Scientist: The target is adenosyl-chloride synthase from Altarchaeum: MKSVSIISDLEDFYVVQIFGKIFERCKKHINTFNVRVKNFSIIEACFKIYSLSGLKDVVFVCVVDPGVGTKRKIKIIKTKKNFFIGPDNGIFSLIDENLIEKIIEVSNEQFSPSPTFHGRDIFAVIAGKILNGHKIESFGKEVKEIKRVDLKNKILYIDEFGDIITAINNKKIMAKFGEILKVKIMCKDKKVKIIESKFVRTYADEKEKFVIYKGSSGFLEIAKFKDNAAKILNVKIGDGIKILD

The starting nanobody, numbered sequentially, is: EVQLVESGGGVVQPGGSLRLSCAASGFTFSSYTMYWYRQAAGIERELIASISGGGRTKYVDSVKGRFTISRDNSENTMYLQMNSLRAEDTGLYYCAKIGAYYVEVPEGEEDKYNVWGQGTLVTVSS

Predicted structure:
Amino acid sequence: MKSVSIISDLEDFYVVQIFGKIFERCKKHINTFNVRVKNFSIIEACFKIYSLSGLKDVVFVCVVDPGVGTKRKIKIIKTKKNFFIGPDNGIFSLIDENLIEKIIEVSNEQFSPSPTFHGRDIFAVIAGKILNGHKIESFGKEVKEIKRVDLKNKILYIDEFGDIITAINNKKIMAKFGEILKVKIMCKDKKVKIIESKFVRTYADEKEKFVIYKGSSGFLEIAKFKDNAAKILNVKIGDGIKILD
Amino acid sequence: EVQLVESGGGVVQPGGSLRLSCAASGFTFSSYTMYWYRQAAGIERELIASISGGGRTKYVDSVKGRFTISRDNSENTMYLQMNSLRAEDTGLYYCAKIGAYYVEVPEGEEDKYNVWGQGTLVTVSS
Repeated sequence: MKSVSIISDLEDFYVVQIFGKIFERCKKHINTFNVRVKNFSIIEACFKIYSLSGLKDVVFVCVVDPGVGTKRKIKIIKTKKNFFIGPDNGIFSLIDENLIEKIIEVSNEQFSPSPTFHGRDIFAVIAGKILNGHKIESFGKEVKEIKRVDLKNKILYIDEFGDIITAINNKKIMAKFGEILKVKIMCKDKKVKIIESKFVRTYADEKEKFVIYKGSSGFLEIAKFKDNAAKILNVKIGDGIKILD
Repeated sequence: EVQLVESGGGVVQPGGSLRLSCAASGFTFSSYTMYWYRQAAGIERELIASISGGGRTKYVDSVKGRFTISRDNSENTMYLQMNSLRAEDTGLYYCAKIGAYYVEVPEGEEDKYNVWGQGTLVTVSS
């Protein structure tokens, strides 16, 4: 492993403490990355963990952990390319089951953590040891499953431009470029918003209507040329959305 | 102004055939999925068939194998070929497309905000 990445909803000075604990246990030159998610957002964490899982030789320390100090489990996931350490609370839901080689459920008794900061006191310690060549079996027992939440037909992410990343796989769309599709957005009180959107190759191919295009992450995206689609539609991460072909 | 005009309805005996047409204007016809709905007396409109801009078709079970939806993008016209007609096919037949605005509506009432034609009457009687 050549890199470590933090994926968390924590402020920078907590992230520094996590790196400090990692490097107490790993003296090698290691590339470091920090990825912020919105506070408490399991769904945004799912999207970002999935989107970065294609990287190679990375230990991911995943700290979106509203259940810290409770009975929620801690998992280590080994794939061919990477390791993932974090709470078993659904943040790993988008990791392809076929890519998982091994799952360890962490045995907490070998740690003396603060009850409110397992990311520093458990996850970071494990990450540093993995980077230094320790086998993940030393941290607990092998299990077969992780917790998965249902993300079908949800908004996974909204970027700073207001572009909407859906949980709808690029492979599911049958439309030809130029077709107008109905988009259905779930609202409060059993109401829905209905919009028309044009299926395009790239975001700039349509300047007046909302557009749908195949996103680089493998999911369909909705945008509006030089405008904030999410703000116009008043949507948030986790809202229900369907593209009707 | 968007307009949808149905034609081709009439009176036909059971087992007979009719071909409905929907002439469209005021929008880029080839881009839009087009729909056929029907409305029997005392019943809400029901979707019976659709055809996408790219020609992909869908049918409800009650008309599969008997009805064929098609379109001619050069003539801005959609068709419904209805074969093996039954008494329960009697009703007012509408063509439709999605509306060109975003509207917050009660779930299940989305179709009220389609763009609709005036309908063409099909009567299947012995």

All structures and binding changes here are computed, not measured. Would E110W be a step backward for this binder?

Colleague: Yes, predicted binding worsens. In CDR3, E110 forms a salt bridge with target K184 and rests against V192 and I194. Tryptophan touches K182 and I194 but cannot pair charges. Binder E107 takes over the bridge and binder Y35 gains a hydrogen bond to K182, apparently without compensating.

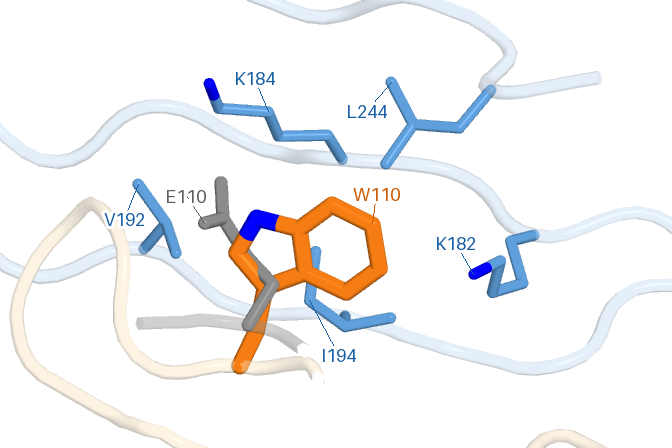
E110W near target K182, K184 and I194, with the old side chain gray, the new one orange and target residues blue. The close-ups each come from a single predicted structure, whose polar contacts are dashed; the text counts only contacts that most of the models share.

Scientist: Is binding enhanced by S52R+G53N?

Colleague: No, it is greatly diminished in the model. Both CDR2 positions go from grazing target E179 to pressing against it, with R52 adding a salt bridge. But binder G54 loses its hydrogen bond to E179, and binder R56 loses its bridges to target E179 and D245. The newcomers seem to displace a better network.

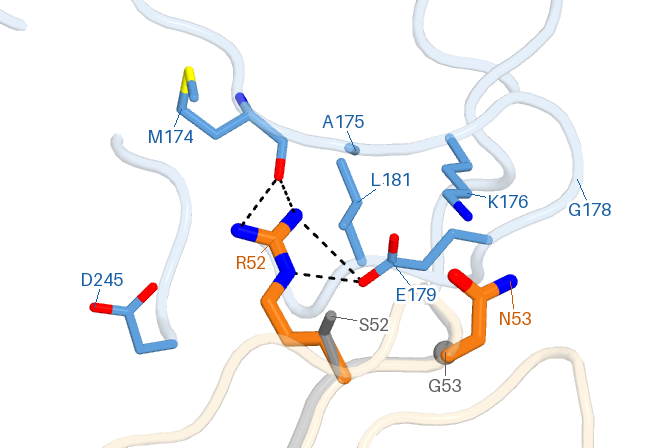
S52R+G53N beside target M174, E179 and D245.

Scientist: Would you keep I98D or drop it?

Colleague: Drop it; predicted binding suffers badly. This CDR3 isoleucine lies against target K182 and E196. Aspartate bridges to K182 but loses E196, perhaps because the two negative charges repel.

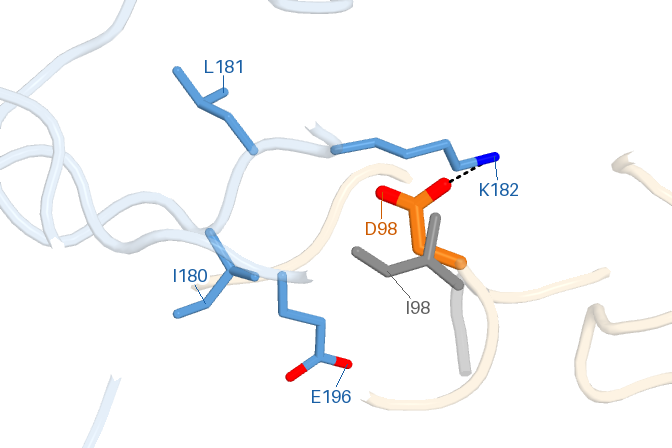
I98D with target K182 and E196.

Scientist: Would A100S+V105F be a gain or a loss?

Colleague: A large predicted loss. In the parent sequence's CDR3, A100 brushes target E196, and V105 pairs its backbone with target V192. This design cannot be placed reliably, so contacts offer no explanation.

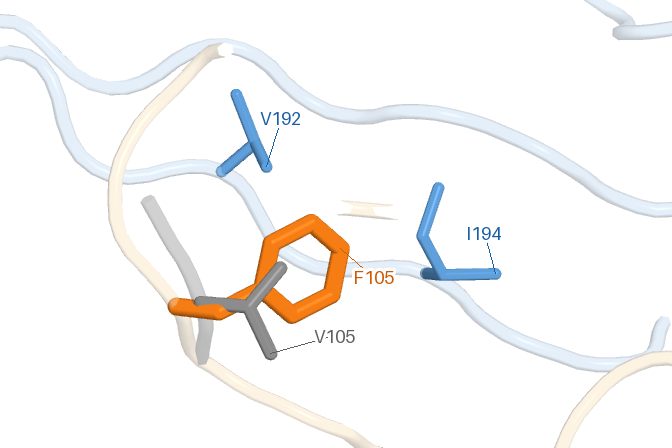
V105F beside target V192 and I194.

Scientist: Would I98N+Y102I hurt the binder's grip?

Colleague: No, it is expected to improve it, and this becomes the parent sequence. N98 keeps target K182 but lets go of E196. Also in CDR3, I102 keeps target I195 and trades I232 for F210 and K193, which binder E104 releases. A compact hydrophobic side chain may suit that patch, though neither swap can be credited alone.

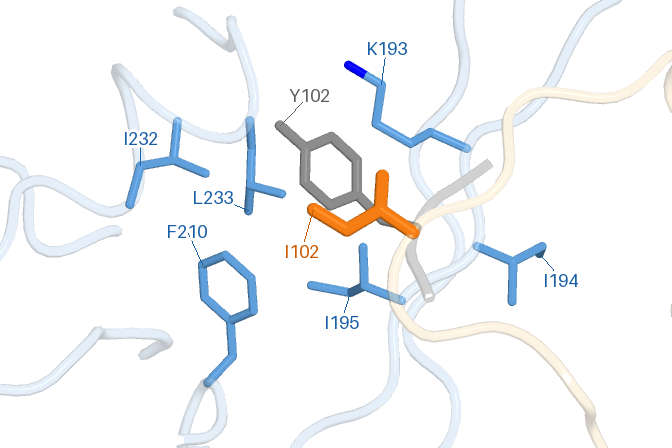
Y102I among target K193, I195, F210 and I232.

Scientist: Is G54N+A100K tolerated without loss of affinity?

Colleague: No, predicted affinity falls. N54 retains glycine's backbone bond to target E179, adding a hydrogen bond to M174 and contact with K176. K100 bonds through its backbone to target E196, which alanine only skims. Binder R56 loses target A175, but the contacts don't clearly explain the decline.

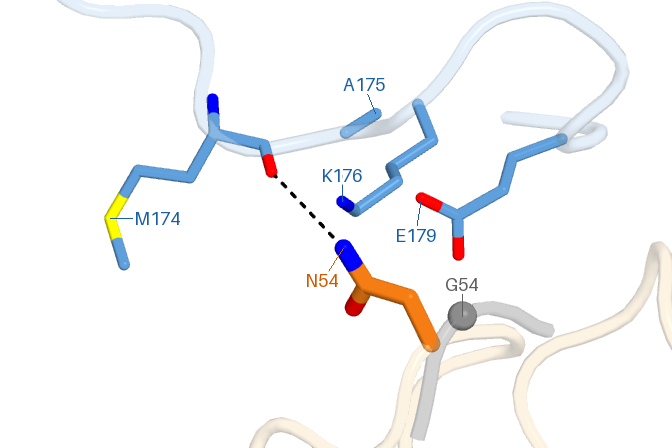
G54N near target M174, K176 and E179.

Scientist: Would Y32H be a step backward?

Colleague: No, the prediction is more like standing still, so Y32 stays. In CDR1, histidine keeps tyrosine's contact with target I180 but loses the packing and hydrogen bond with E196, suggesting those contribute little.

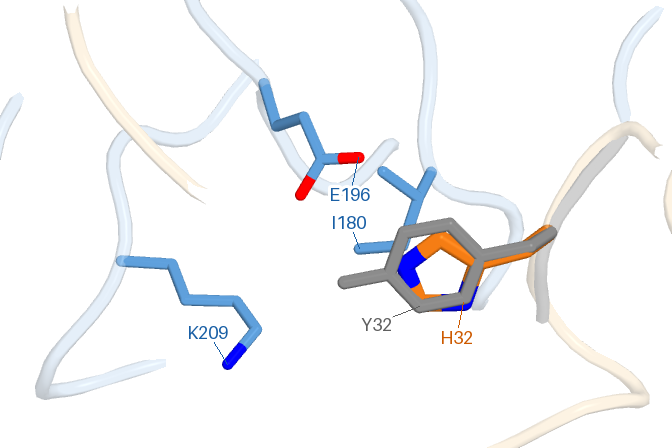
Y32H beside target I180 and E196.

Scientist: Is binding enhanced by N98W?

Colleague: Yes, modelled binding is enhanced, and W98 joins I102 in the parent sequence. Asparagine touches only target K182, whereas tryptophan spans K182, I194 and E196. Its broad ring plausibly covers the isoleucine and the hydrocarbon stems of both charged residues. Binder E107 also gains a salt bridge with target K184.

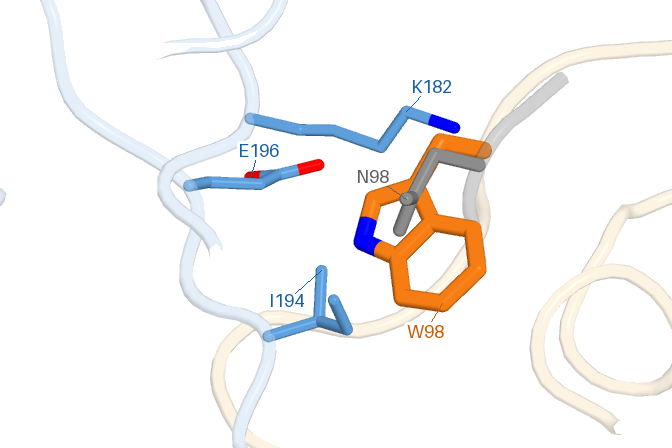
N98W with target K182, I194 and E196.

Scientist: Would you keep G53Y+W98F or drop it?

Colleague: Drop it; computed binding suffers severely. No trustworthy arrangement emerges to show why. Tyrosine may not fit where G53 skims target E179, or phenylalanine may cover tryptophan's patch poorly.

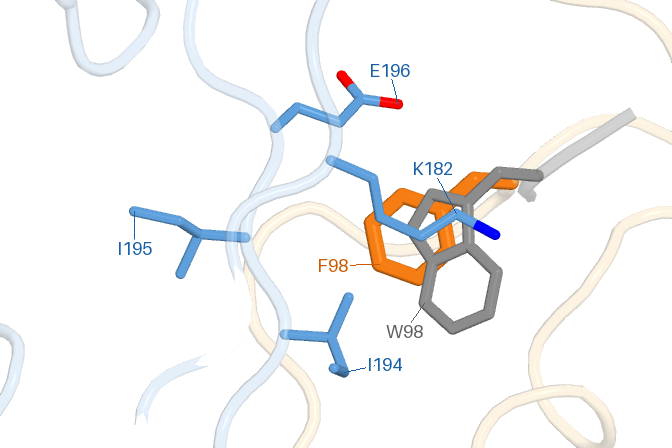
W98F near target K182, I194 and E196.

Scientist: Would S31Y+Y35D be a gain or a loss?

Colleague: A predicted loss. In CDR1, Y31 preserves backbone pairing with target I180 and reaches K198, but gives up serine's hydrogen bond to G178. D35 loses tyrosine's bond to target K182 and finds no lasting partner. The added packing may not repay those bonds.

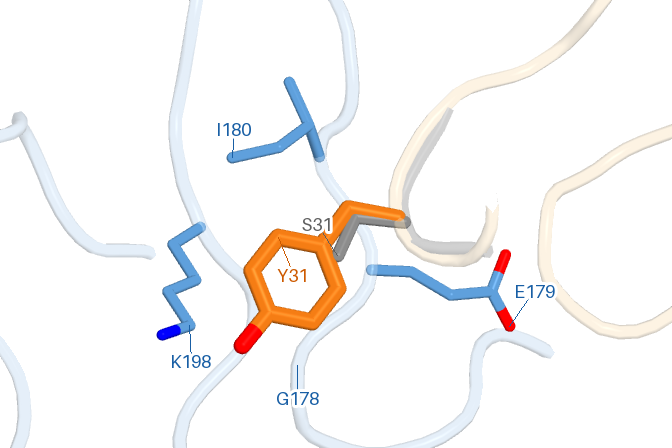
S31Y beside target G178, I180 and K198.

Scientist: Would G53K+I102V hurt the binder's grip?

Colleague: Yes, it is predicted to weaken it sharply. In the parent sequence, G53 hardly meets target E179, while I102 leans on K193 and I195. The new complex is too uncertain to read. Every design replacing G53 fares much worse, hinting that glycine matters, although each carries a second swap.

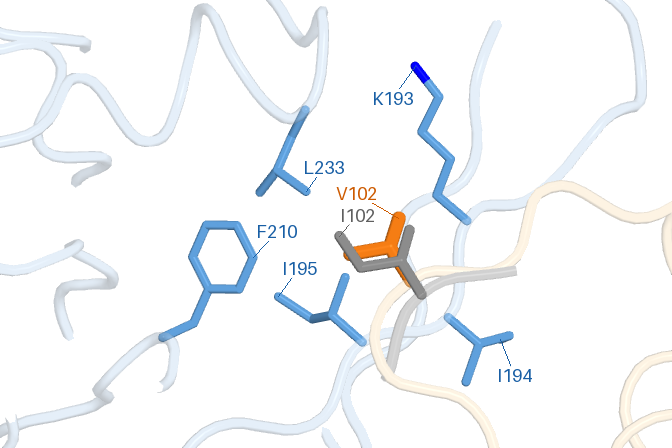
I102V near target K193 and I195.

Scientist: Is T57A+W98I tolerated without loss of affinity?

Colleague: No, predicted affinity drops steeply. Position 57 in CDR2 makes no consistent target contact with either side chain. I98 holds target K182 and E196 but misses I194, and binder E107 loses its bridge to K184. Removing the ring is the likelier cause, though T57 could support its own loop.

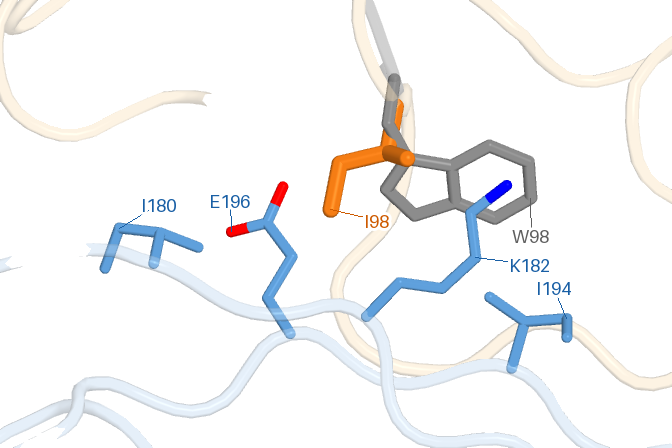
W98I with target K182, I194 and E196.

Scientist: Would E104T set the binder back?

Colleague: No, computed binding stays about level, and E104 remains. Both side chains at this CDR3 position rest on target K191, so the negative charge appears dispensable.

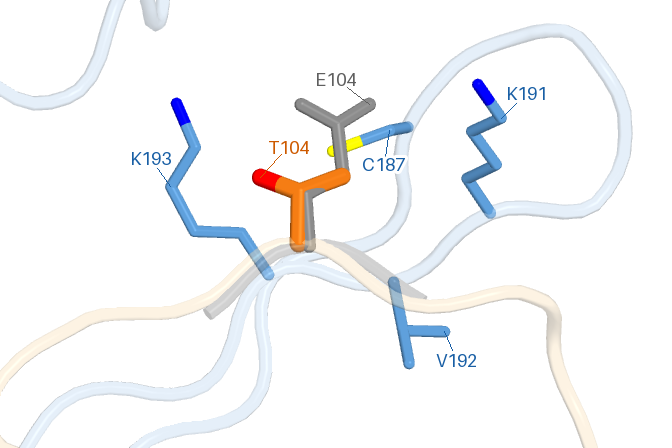
E104T beside target K191 and K193.

Scientist: Does R56H+K97H enhance binding?

Colleague: No, predicted binding is much diminished. R56 bridges to target E179 and D245, bonds to the M174 backbone and touches A175. Histidine, shorter and mostly neutral, merely touches M174. In CDR3, H97 loses lysine's faint contact with target E196. The missing bridges probably dominate, despite a new hydrogen bond from binder S52 to E179.

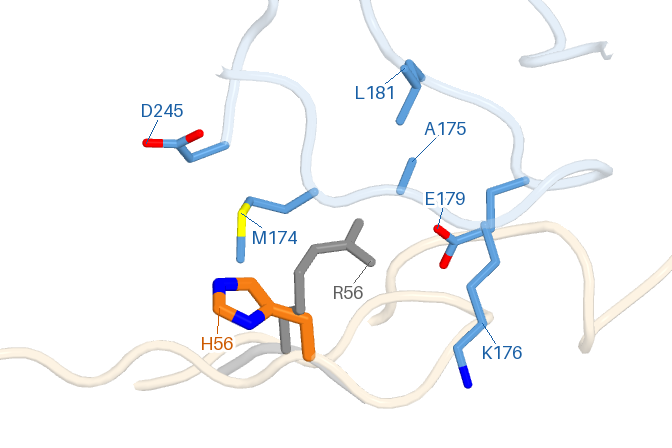
R56H among target M174, E179 and D245.

Scientist: Would Y101L+V105F be a gain or a loss?

Colleague: A loss, by prediction. These CDR3 positions keep their backbone bonds to target E196 and V192, respectively, and F105 adds contact with I194. However, binder E107 loses its backbone bond to target K190, and binder E104 shifts from target K191 to K193, which binder I102 releases. The swaps may disturb the loop's alignment along the target strand.

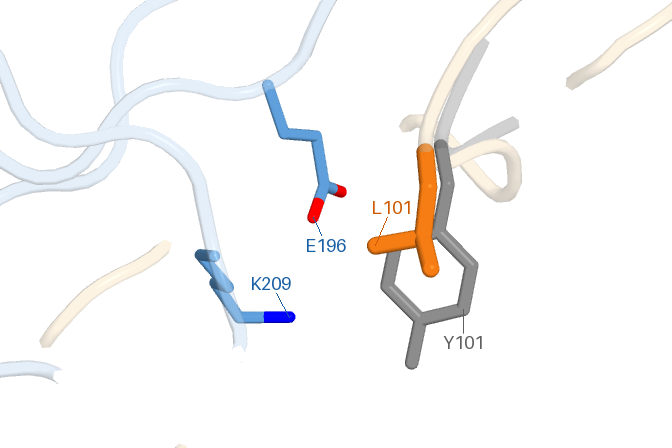
Y101L near target E196 and K209.

Scientist: Which design comes out best overall?

Colleague: The one carrying I98W+Y102I relative to the start, with far better predicted binding and a confidently modelled interface: EVQLVESGGGVVQPGGSLRLSCAASGFTFSSYTMYWYRQAAGIERELIASISGGGRTKYVDSVKGRFTISRDNSENTMYLQMNSLRAEDTGLYYCAKWGAYIVEVPEGEEDKYNVWGQGTLVTVSS

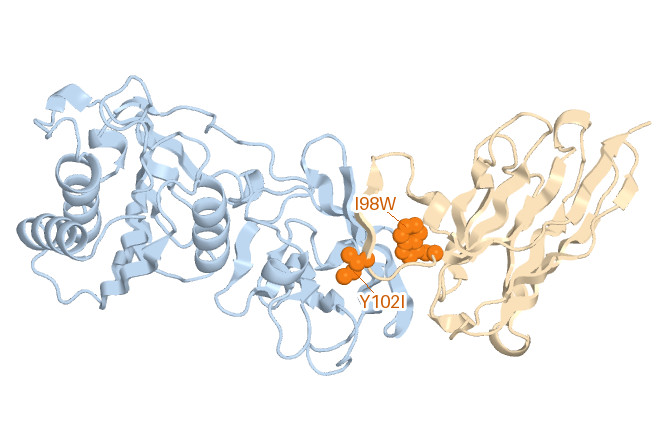
The whole complex, target pale blue and binder pale orange, with the I98W+Y102I side chains as orange spheres.

Scientist: What does this target want from a binder?

Colleague: The predictions favor a CDR3 running alongside the target's strand, with binder Y101, V103, V105 and E107 pairing backbones with target E196, I194, V192 and K190. On that frame they favor a broad tryptophan ring at binder 98 and, less certainly, a compact hydrophobic isoleucine at 102, with glutamates at 107 and 110 facing target K184.

In CDR2, they favor arginine at 56 reaching target E179 and D245, with glycines left at binder 53 and 54. In CDR1, they lean toward keeping the hydrogen-bonding S31 and Y35. Binder positions 32 and 104 show some latitude.

They argue against aspartate at 98, tryptophan at 110 and, from paired swaps only, added bulk at 52 to 54 or phenylalanine at 105. Extra contacts seem to help little when they displace existing hydrogen bonds and salt bridges.